Engineer: The target is a DUF4375 domain-containing protein from Ancylobacter.

Target sequence: MREDGRDVHLRDILHLLQPRGDLAAWELDHGEEGEFWATAIRGHDIDWAQAIAGTGQRLSGAALRARADTLLQVITGEFRAFEGAAAAPWLSVIAFDSSFYAIETEDEAVLALARQHFIW

Starting minibinder sequence: MKLYYRREGNIALIFDEDKEEIIIVFILKPDADDSEIKRFLKERYGAEAEYSEKFGLFIRRRR

Modelled complex:
């Protein structure tokens, strides 16, 4: 499936961040346009994500990754990972207008890994 | 704040001149173009980004 290898999904990013991402605590937030929006696989919905977006509620990276398997595409939204008791996030994954995912972090090793893994 | 970008196929990189480091990797869907990246940076950072070849070479020398 060439199309699968050329299209990136949230689950692909979360898999790349294992095991560190699984151990982090994640917050969901609305995207730059003020909402959380995604499409779900048949038989699933996005209600779980919309209920927690913008609330400050956190879930483990492992739980988020399991939920991400039910999504086809995140159109707009932000996913912030926190390690330990840190006040600032380790990284953010941002879905923007169904155009791209952005990985934003001061952790250059993560950025290098993402560049290397996803370049095609 | 001065931001620079470099496009490498489906990947784009954002270099923050003040920090002298890459701060964002974009993983682009097939129909995305540079206008979406510029709009994101303007909305999120209030910044205009300029094209640059320089930071790509800088990354390769960061050992």
């Amino acid at each position: 499936m060439r199309e699968d290898g050329r299209d990136v999904h949230l689950r692909d990013i979360l898999h790349l961040l294992q095991p560190r991402g699984d151990l982090a605590a994640w917050e969901l937030d609305h995207g730059e346009e003020g909402e959380f929006w995604a499409t779900a696989i048949r038989g699933h919905d996005i209600d779980w994500a919309q209920a927690i977006a913008g609330t400050g509620q956190r879930l483990s990276g492992a739980a988020l990754r399991a939920r991400a398997d039910t999504l086809l595409q995140v159109i707009t939204g932000e996913f912030r990972a926190f390690e330990g008791a840190a006040a600032a996030p380790w990284l953010s994954v941002i879905a923007f207008d169904s155009s791209f995912y952005a990985i934003e972090t001061e952790d250059e090793a993560v950025l290098a890994l993402a560049r290397q893994h996803f370049i095609w | 704040m001065k931001l620079y970008y470099r496009r490498e196929g489906n990947i784009a990189l954002i270099f923050d001149e003040d920090k002298e480091e890459i701060i964002i990797v974009f993983i682009l869907k097939p129909d995305a173009d540079d206008s979406e990246i510029k709009r994101f940076l303007k909305e999120r950072y209030g910044a205009e980004a300029e094209y640059s070849e320089k930071f790509g070479l800088f990354i390769r020398r960061r050992r």

Analyst: All structures and binding effects here are computed predictions, not laboratory measurements.

Engineer: What does V25A do to binding?

Analyst: Predicted binding becomes much weaker. Val25, on the binder's third strand, makes a backbone hydrogen bond with target Ile103 and rests against target Leu111. Alanine keeps the bond but cannot reach the leucine. Backbone pairing apparently needs hydrophobic packing alongside it. The starting design remains the reference.

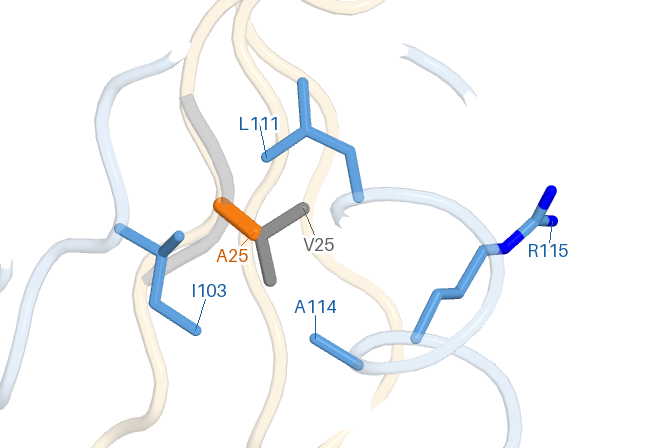
V25A near target Ile103 and Leu111, with the old side chain gray, the new one orange and target residues blue. Here and below, any dashes link polar atoms that lie close in one sampled model; a bond that most other predictions lack is treated as absent in the text.

Engineer: Should I prioritize L28A/K29E?

Analyst: No, predicted binding falls sharply. Binder Leu28, on the third strand, lies against target Phe100, which alanine only grazes. In the following loop, Lys29 contacts target Ser98 and Ser99 and pairs with the Ser99 backbone. Glutamate gives that up and sits near the target's similarly charged Asp7. Lost packing and repulsion could both contribute.

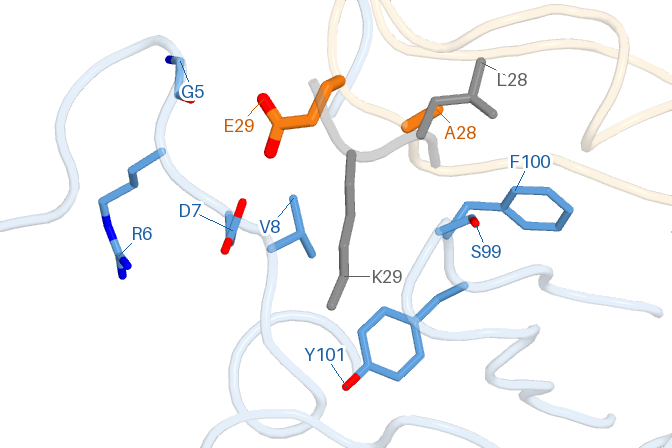
L28A/K29E with target Asp7, Ser99 and Phe100.

Engineer: Does I22K/I59V make the association less stable?

Analyst: Yes, far less stable in the prediction. Binder Ile22, on the third strand, touches target Leu111, whereas lysine finds no lasting partner. Binder loop position 59 has no steady target contact with either residue. A charge beside a hydrophobic surface is the likelier cause, though the mutations come together.

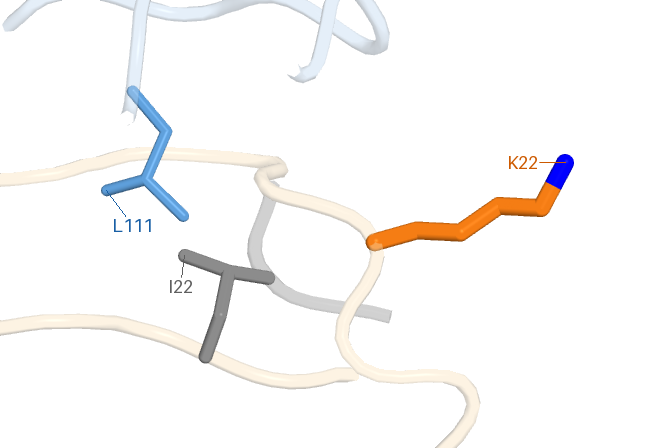
I22K beside target Leu111.

Engineer: Does L13M/L28H gain or lose affinity against the reference?

Analyst: It loses a great deal of predicted affinity. On the binder's second strand, Met13 leans on target Arg115 just as leucine does. The more polar His28, however, only brushes target Phe100. Both variants that loosen this contact fare badly, suggesting that leucine suits the aromatic ring, although each carries another mutation.

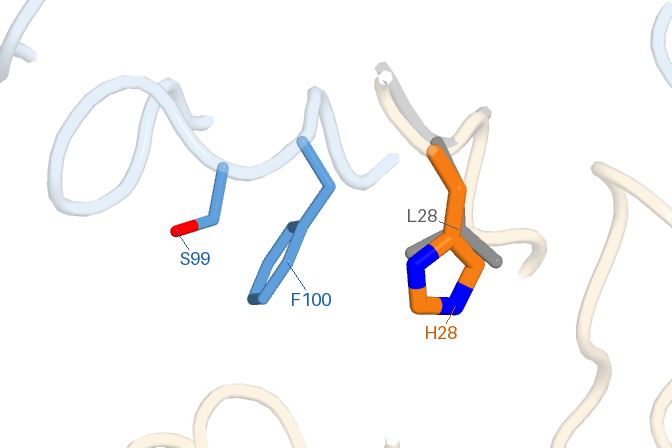
L28H near target Ser99 and Phe100.

Engineer: What consequence does E21R/A32V have?

Analyst: Predicted binding becomes stronger. Glu21, on the binder's third strand, sits against target Glu108, putting negative charges together. Arginine keeps that contact without the repulsion and adds a salt bridge to target Glu106. In a binder loop, Val32 touches target Ser99 as alanine does. The charge reversal is the more evident explanation, but valine may help. This variant becomes the reference.

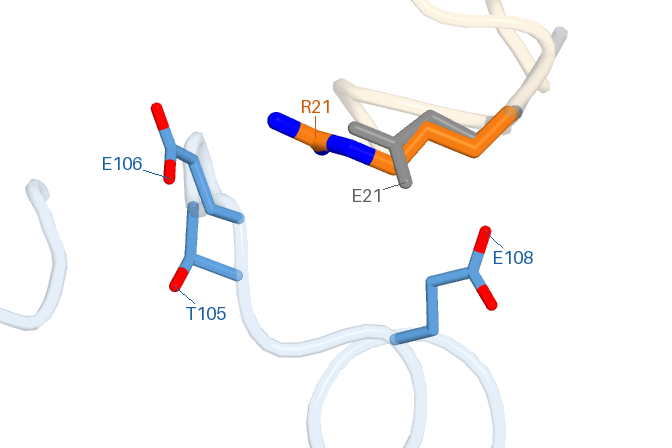
E21R with target Glu106 and Glu108.

Engineer: Is I23V/I24R worth prioritizing?

Analyst: No, binding is expected to fall. Both positions are on the binder's third strand. Arg24 adds a salt bridge to target Glu104, which isoleucine simply rests against. But Val23 loses the backbone hydrogen bond that Ile23 makes with target Thr105, and binder Ile22 leaves target Leu111. Looser strand pairing may outweigh the new attraction.

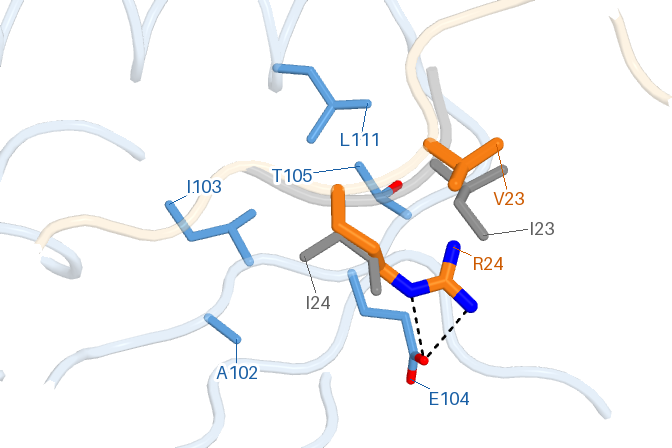
I23V/I24R near target Glu104, Thr105 and Leu111.

Engineer: Does I11P/I23E destabilize the complex?

Analyst: Yes, the modelled association becomes much less stable. Ile11, on the binder's second strand, covers target Phe118 and Ile119. Proline touches target Arg115 instead, and binder Asn10 loses its hydrogen bonds to the backbone of target Phe118 and Trp120. Binder Glu23 also loses the pairing with target Thr105. Proline fits strands poorly and glutamate adds negative charge near an acidic region, so either could be responsible.

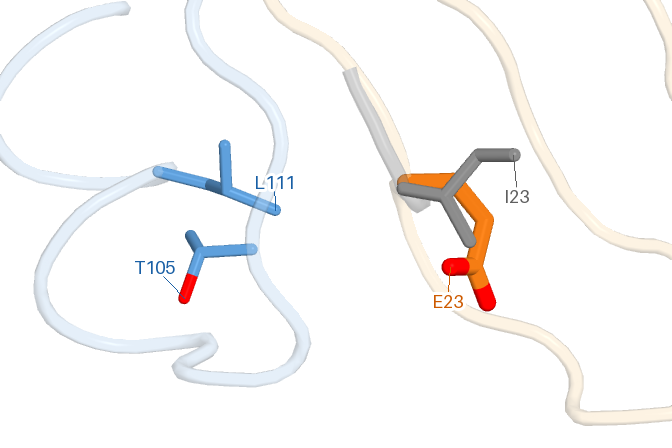
I23E near target Thr105 and Leu111.

Engineer: How does the affinity of E43V/R44T compare with the reference?

Analyst: Predicted affinity is about the same. On the binder's helix, position 43 trades contact with target Phe96 for target Glu32. Arg44 forms salt bridges with target Glu78 and Glu104 and touches Ile94, while threonine holds none of these. The contacts do not explain why that costs so little, and the reference stays.

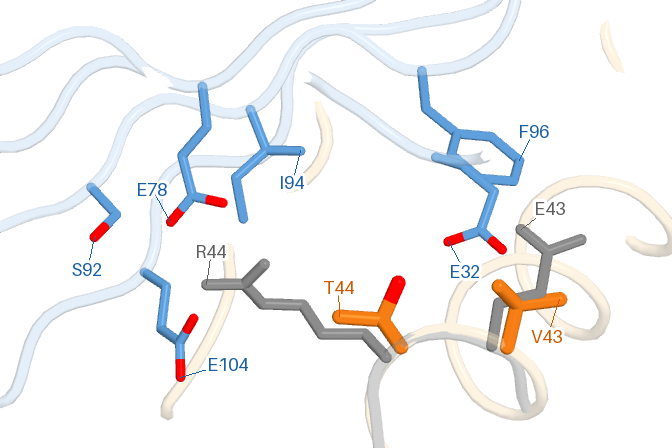
E43V/R44T with target Glu32, Glu78, Phe96 and Glu104.

Engineer: What effect does K29T/R44K have on binding?

Analyst: Predicted binding weakens. Binder Thr29 keeps the backbone pairing with target Ser99 but loses lysine's packing and hydrogen bond at target Ser98. Binder Lys44 retains the salt bridge to target Glu78, but not the Glu104 or Ile94 contacts. Binder Arg21 also loses its bridge to target Glu106. Since the previous variant tolerates a greater loss at 44, position 29 seems the likelier cause.

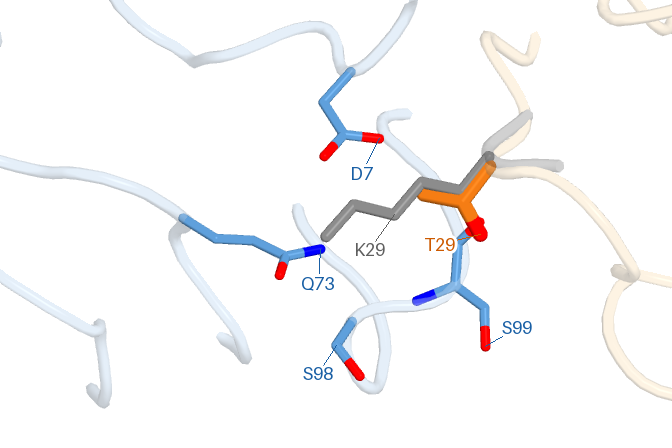
K29T beside target Ser98 and Ser99.

Engineer: Should I23N/R39M be a priority?

Analyst: No, computed binding drops. Binder Asn23 preserves the backbone bond to target Thr105 and contacts Thr105 and Glu106, but binder Lys19 and Arg21 both lose their salt bridges to that glutamate. On the binder's helix, Met39 still lies against target Phe96 but cannot replace arginine's bridge to target Asp97. Lost charge pairing at either site could account for the drop.

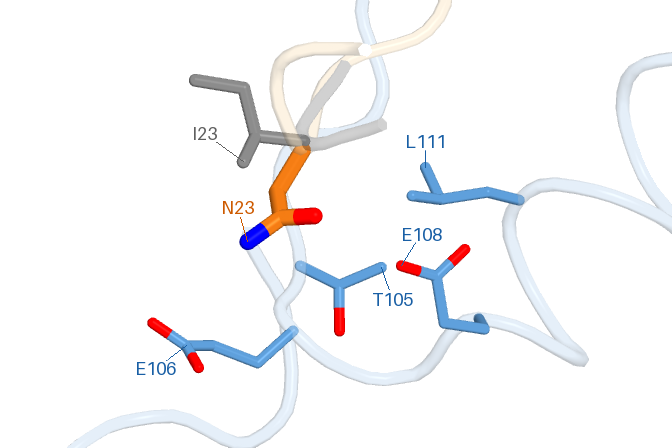
I23N with target Thr105 and Glu106.

Engineer: Does F26M make the association less stable?

Analyst: No, it is predicted to become more stable. On the binder's third strand, methionine contacts target Phe100 and Ala102, as phenylalanine does. Nearby, binder Ile24 gains contact with target Ala102 and Val25 with target Arg115, although binder Ile22 leaves target Leu111. A flexible hydrophobic chain may let the strand settle better than a rigid ring does. This variant is the new reference, with E21R/A32V carried forward.

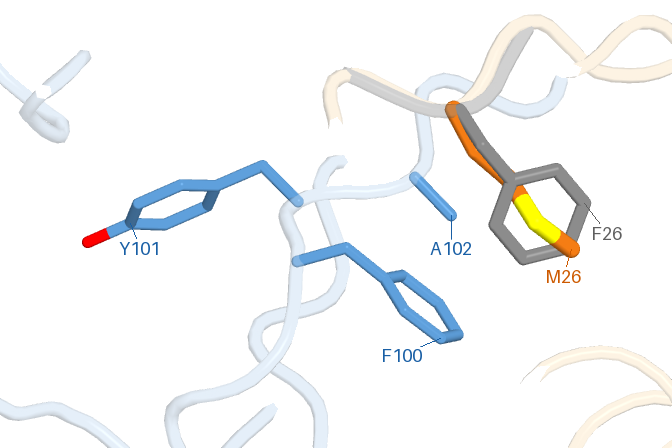
F26M against target Phe100 and Ala102.

Engineer: Does E43D gain or lose affinity?

Analyst: Neither, predicted affinity is essentially conserved. Binder Glu43 touches target Phe96 but also lies near the negative Glu32 of the target. The shorter aspartate only skims Phe96 and no longer crowds that charge. The effects may cancel, or both may be minor. The reference is unchanged.

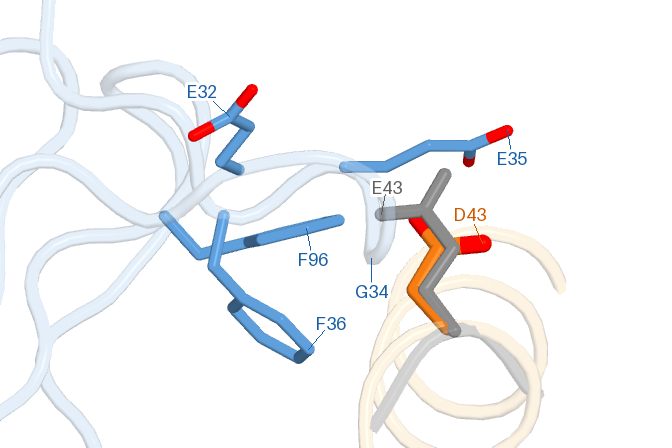
E43D near target Glu32 and Phe96.

Engineer: What follows from E43Q/F58Y?

Analyst: Predicted binding hardly changes. Binder Gln43 keeps the contact with target Phe96 while removing the like charge near Glu32, and binder Arg39 gains a salt bridge to target Glu33. Binder loop position 58 makes no lasting target contact either way. Even so, the variant does not displace the reference, which suggests the repulsion matters little.

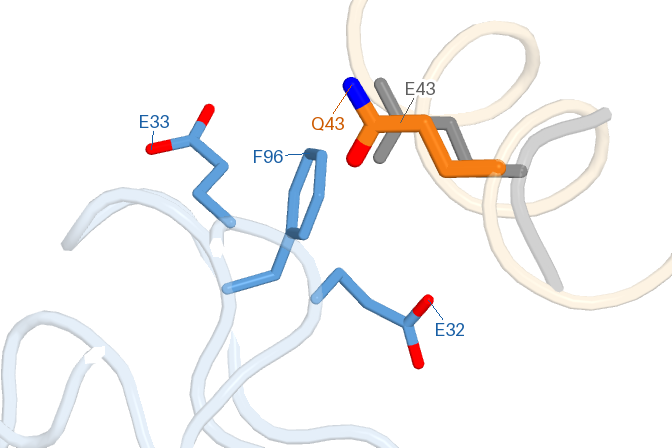
E43Q with target Glu32, Glu33 and Phe96.

Engineer: Should I prioritize G9R?

Analyst: There is no particular reason to, as expected binding is about level with the reference. Gly9, in a binder loop, has no steady partner. Arginine reaches target Ile119 and Trp120 and hydrogen-bonds to the Trp120 backbone. These contacts at the end of the target chain may be too exposed to add much.

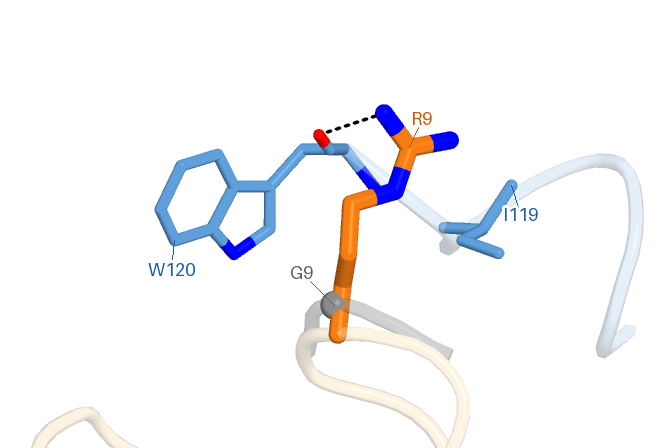
G9R beside target Ile119 and Trp120.

Engineer: Does I11R reduce the stability of the complex?

Analyst: No, predicted stability is about the same, so the reference stays. Binder Arg11 exchanges isoleucine's packing on target Phe118 and Ile119 for hydrogen bonds to the backbone of target Ala114 and Arg115. Binder Asn10 loses its bond to the target's Trp120 backbone. The new polar contacts seem to compensate, so this position need not be hydrophobic.

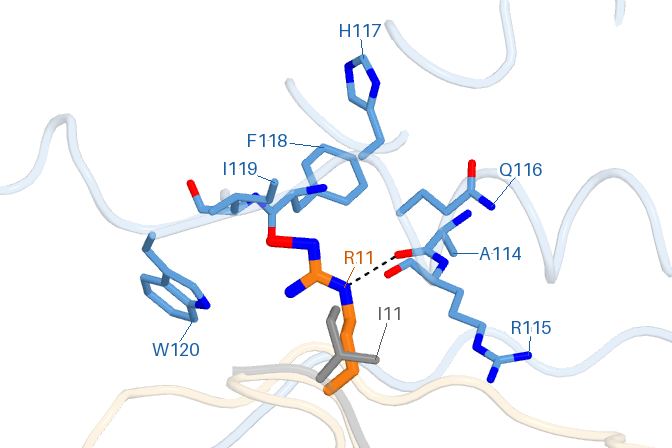
I11R with target Ala114, Arg115, Phe118 and Ile119.

Engineer: Does I23R gain or lose affinity relative to the reference?

Analyst: It loses predicted affinity, even though binder Arg23 keeps the backbone bond to target Thr105 and adds a salt bridge to target Glu104. The contacts do not explain the loss. Every variant replacing Ile23 does worse, and this one isolates the position, so isoleucine's bulk and preference for strands may help hold the binder in shape.

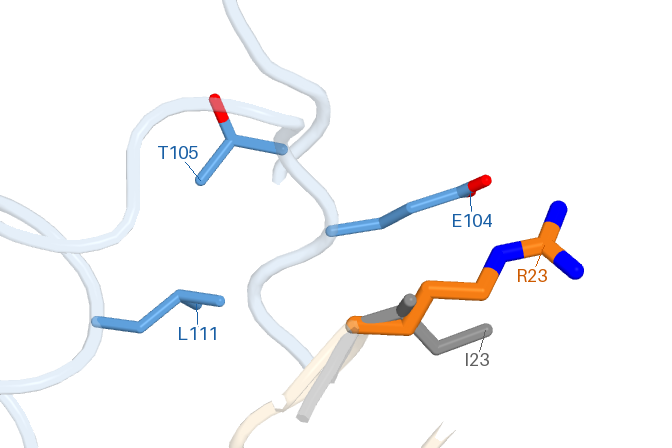
I23R with target Glu104, Thr105 and Leu111.

Engineer: What does I59V/R62L do to binding?

Analyst: Very little, by prediction. Both are binder loop positions without steady target contacts in the reference. Val59 stays that way, and Leu62 only grazes target Arg115. The tolerance of I59V here points to I22K as the cause of the earlier large loss.

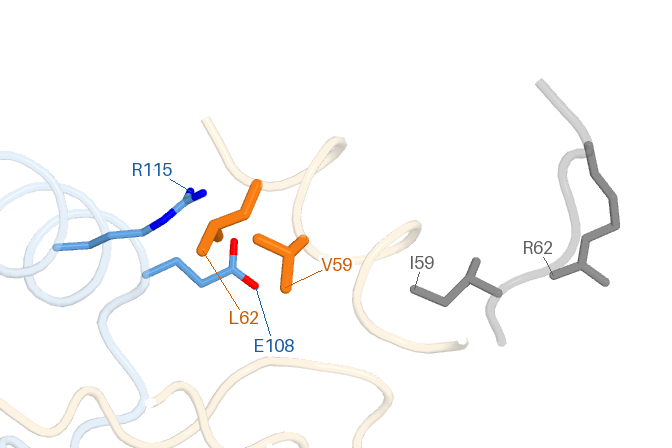
I59V/R62L near target Glu108 and Arg115, with the old binder laid onto the new pose.

Engineer: Which design comes out best overall?

Analyst: The one carrying E21R/F26M/A32V, which has a confidently modelled interface and is predicted to bind better than the start.

Final sequence: MKLYYRREGNIALIFDEDKERIIIVMILKPDVDDSEIKRFLKERYGAEAEYSEKFGLFIRRRR

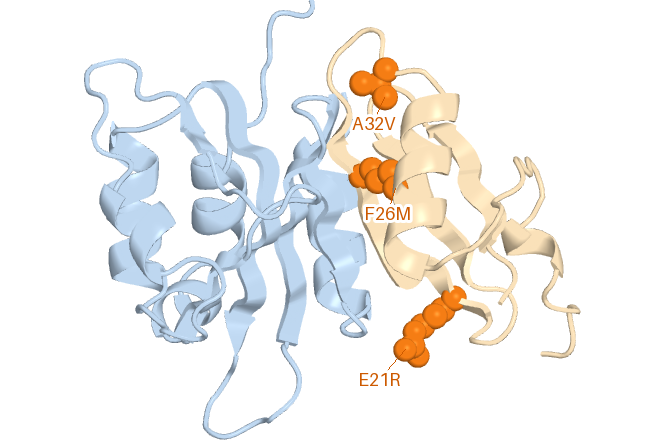
The whole final complex, with the target pale blue, the binder pale orange and side chains that differ from the start as orange spheres.

Engineer: What does this target want from a binder?

Analyst: The predictions favor a binder strand whose backbone, at positions 23, 25, 27 and 29, pairs with target Thr105, Ile103, Tyr101 and Ser99. They favor hydrophobic side chains along it: isoleucine at 23, valine at 25 against target Leu111, flexible methionine at 26 and probably leucine at 28, both against target Phe100. Binder Ile27 and Phe40 also make hydrophobic contacts, though no variant tests them.

Positive charge at binder position 21 appears to suit target Glu106 and Glu108, and lysine seems preferable at 29. Binder positions 9, 11 and 43 tolerate some change without predicted gain. The predictions argue against shrinking Val25 or replacing Ile23, even to add a salt bridge. Less certainly, because those mutations come in pairs, they disfavor lysine at 22, small or polar residues at 28, glutamate at 29 and proline at 11.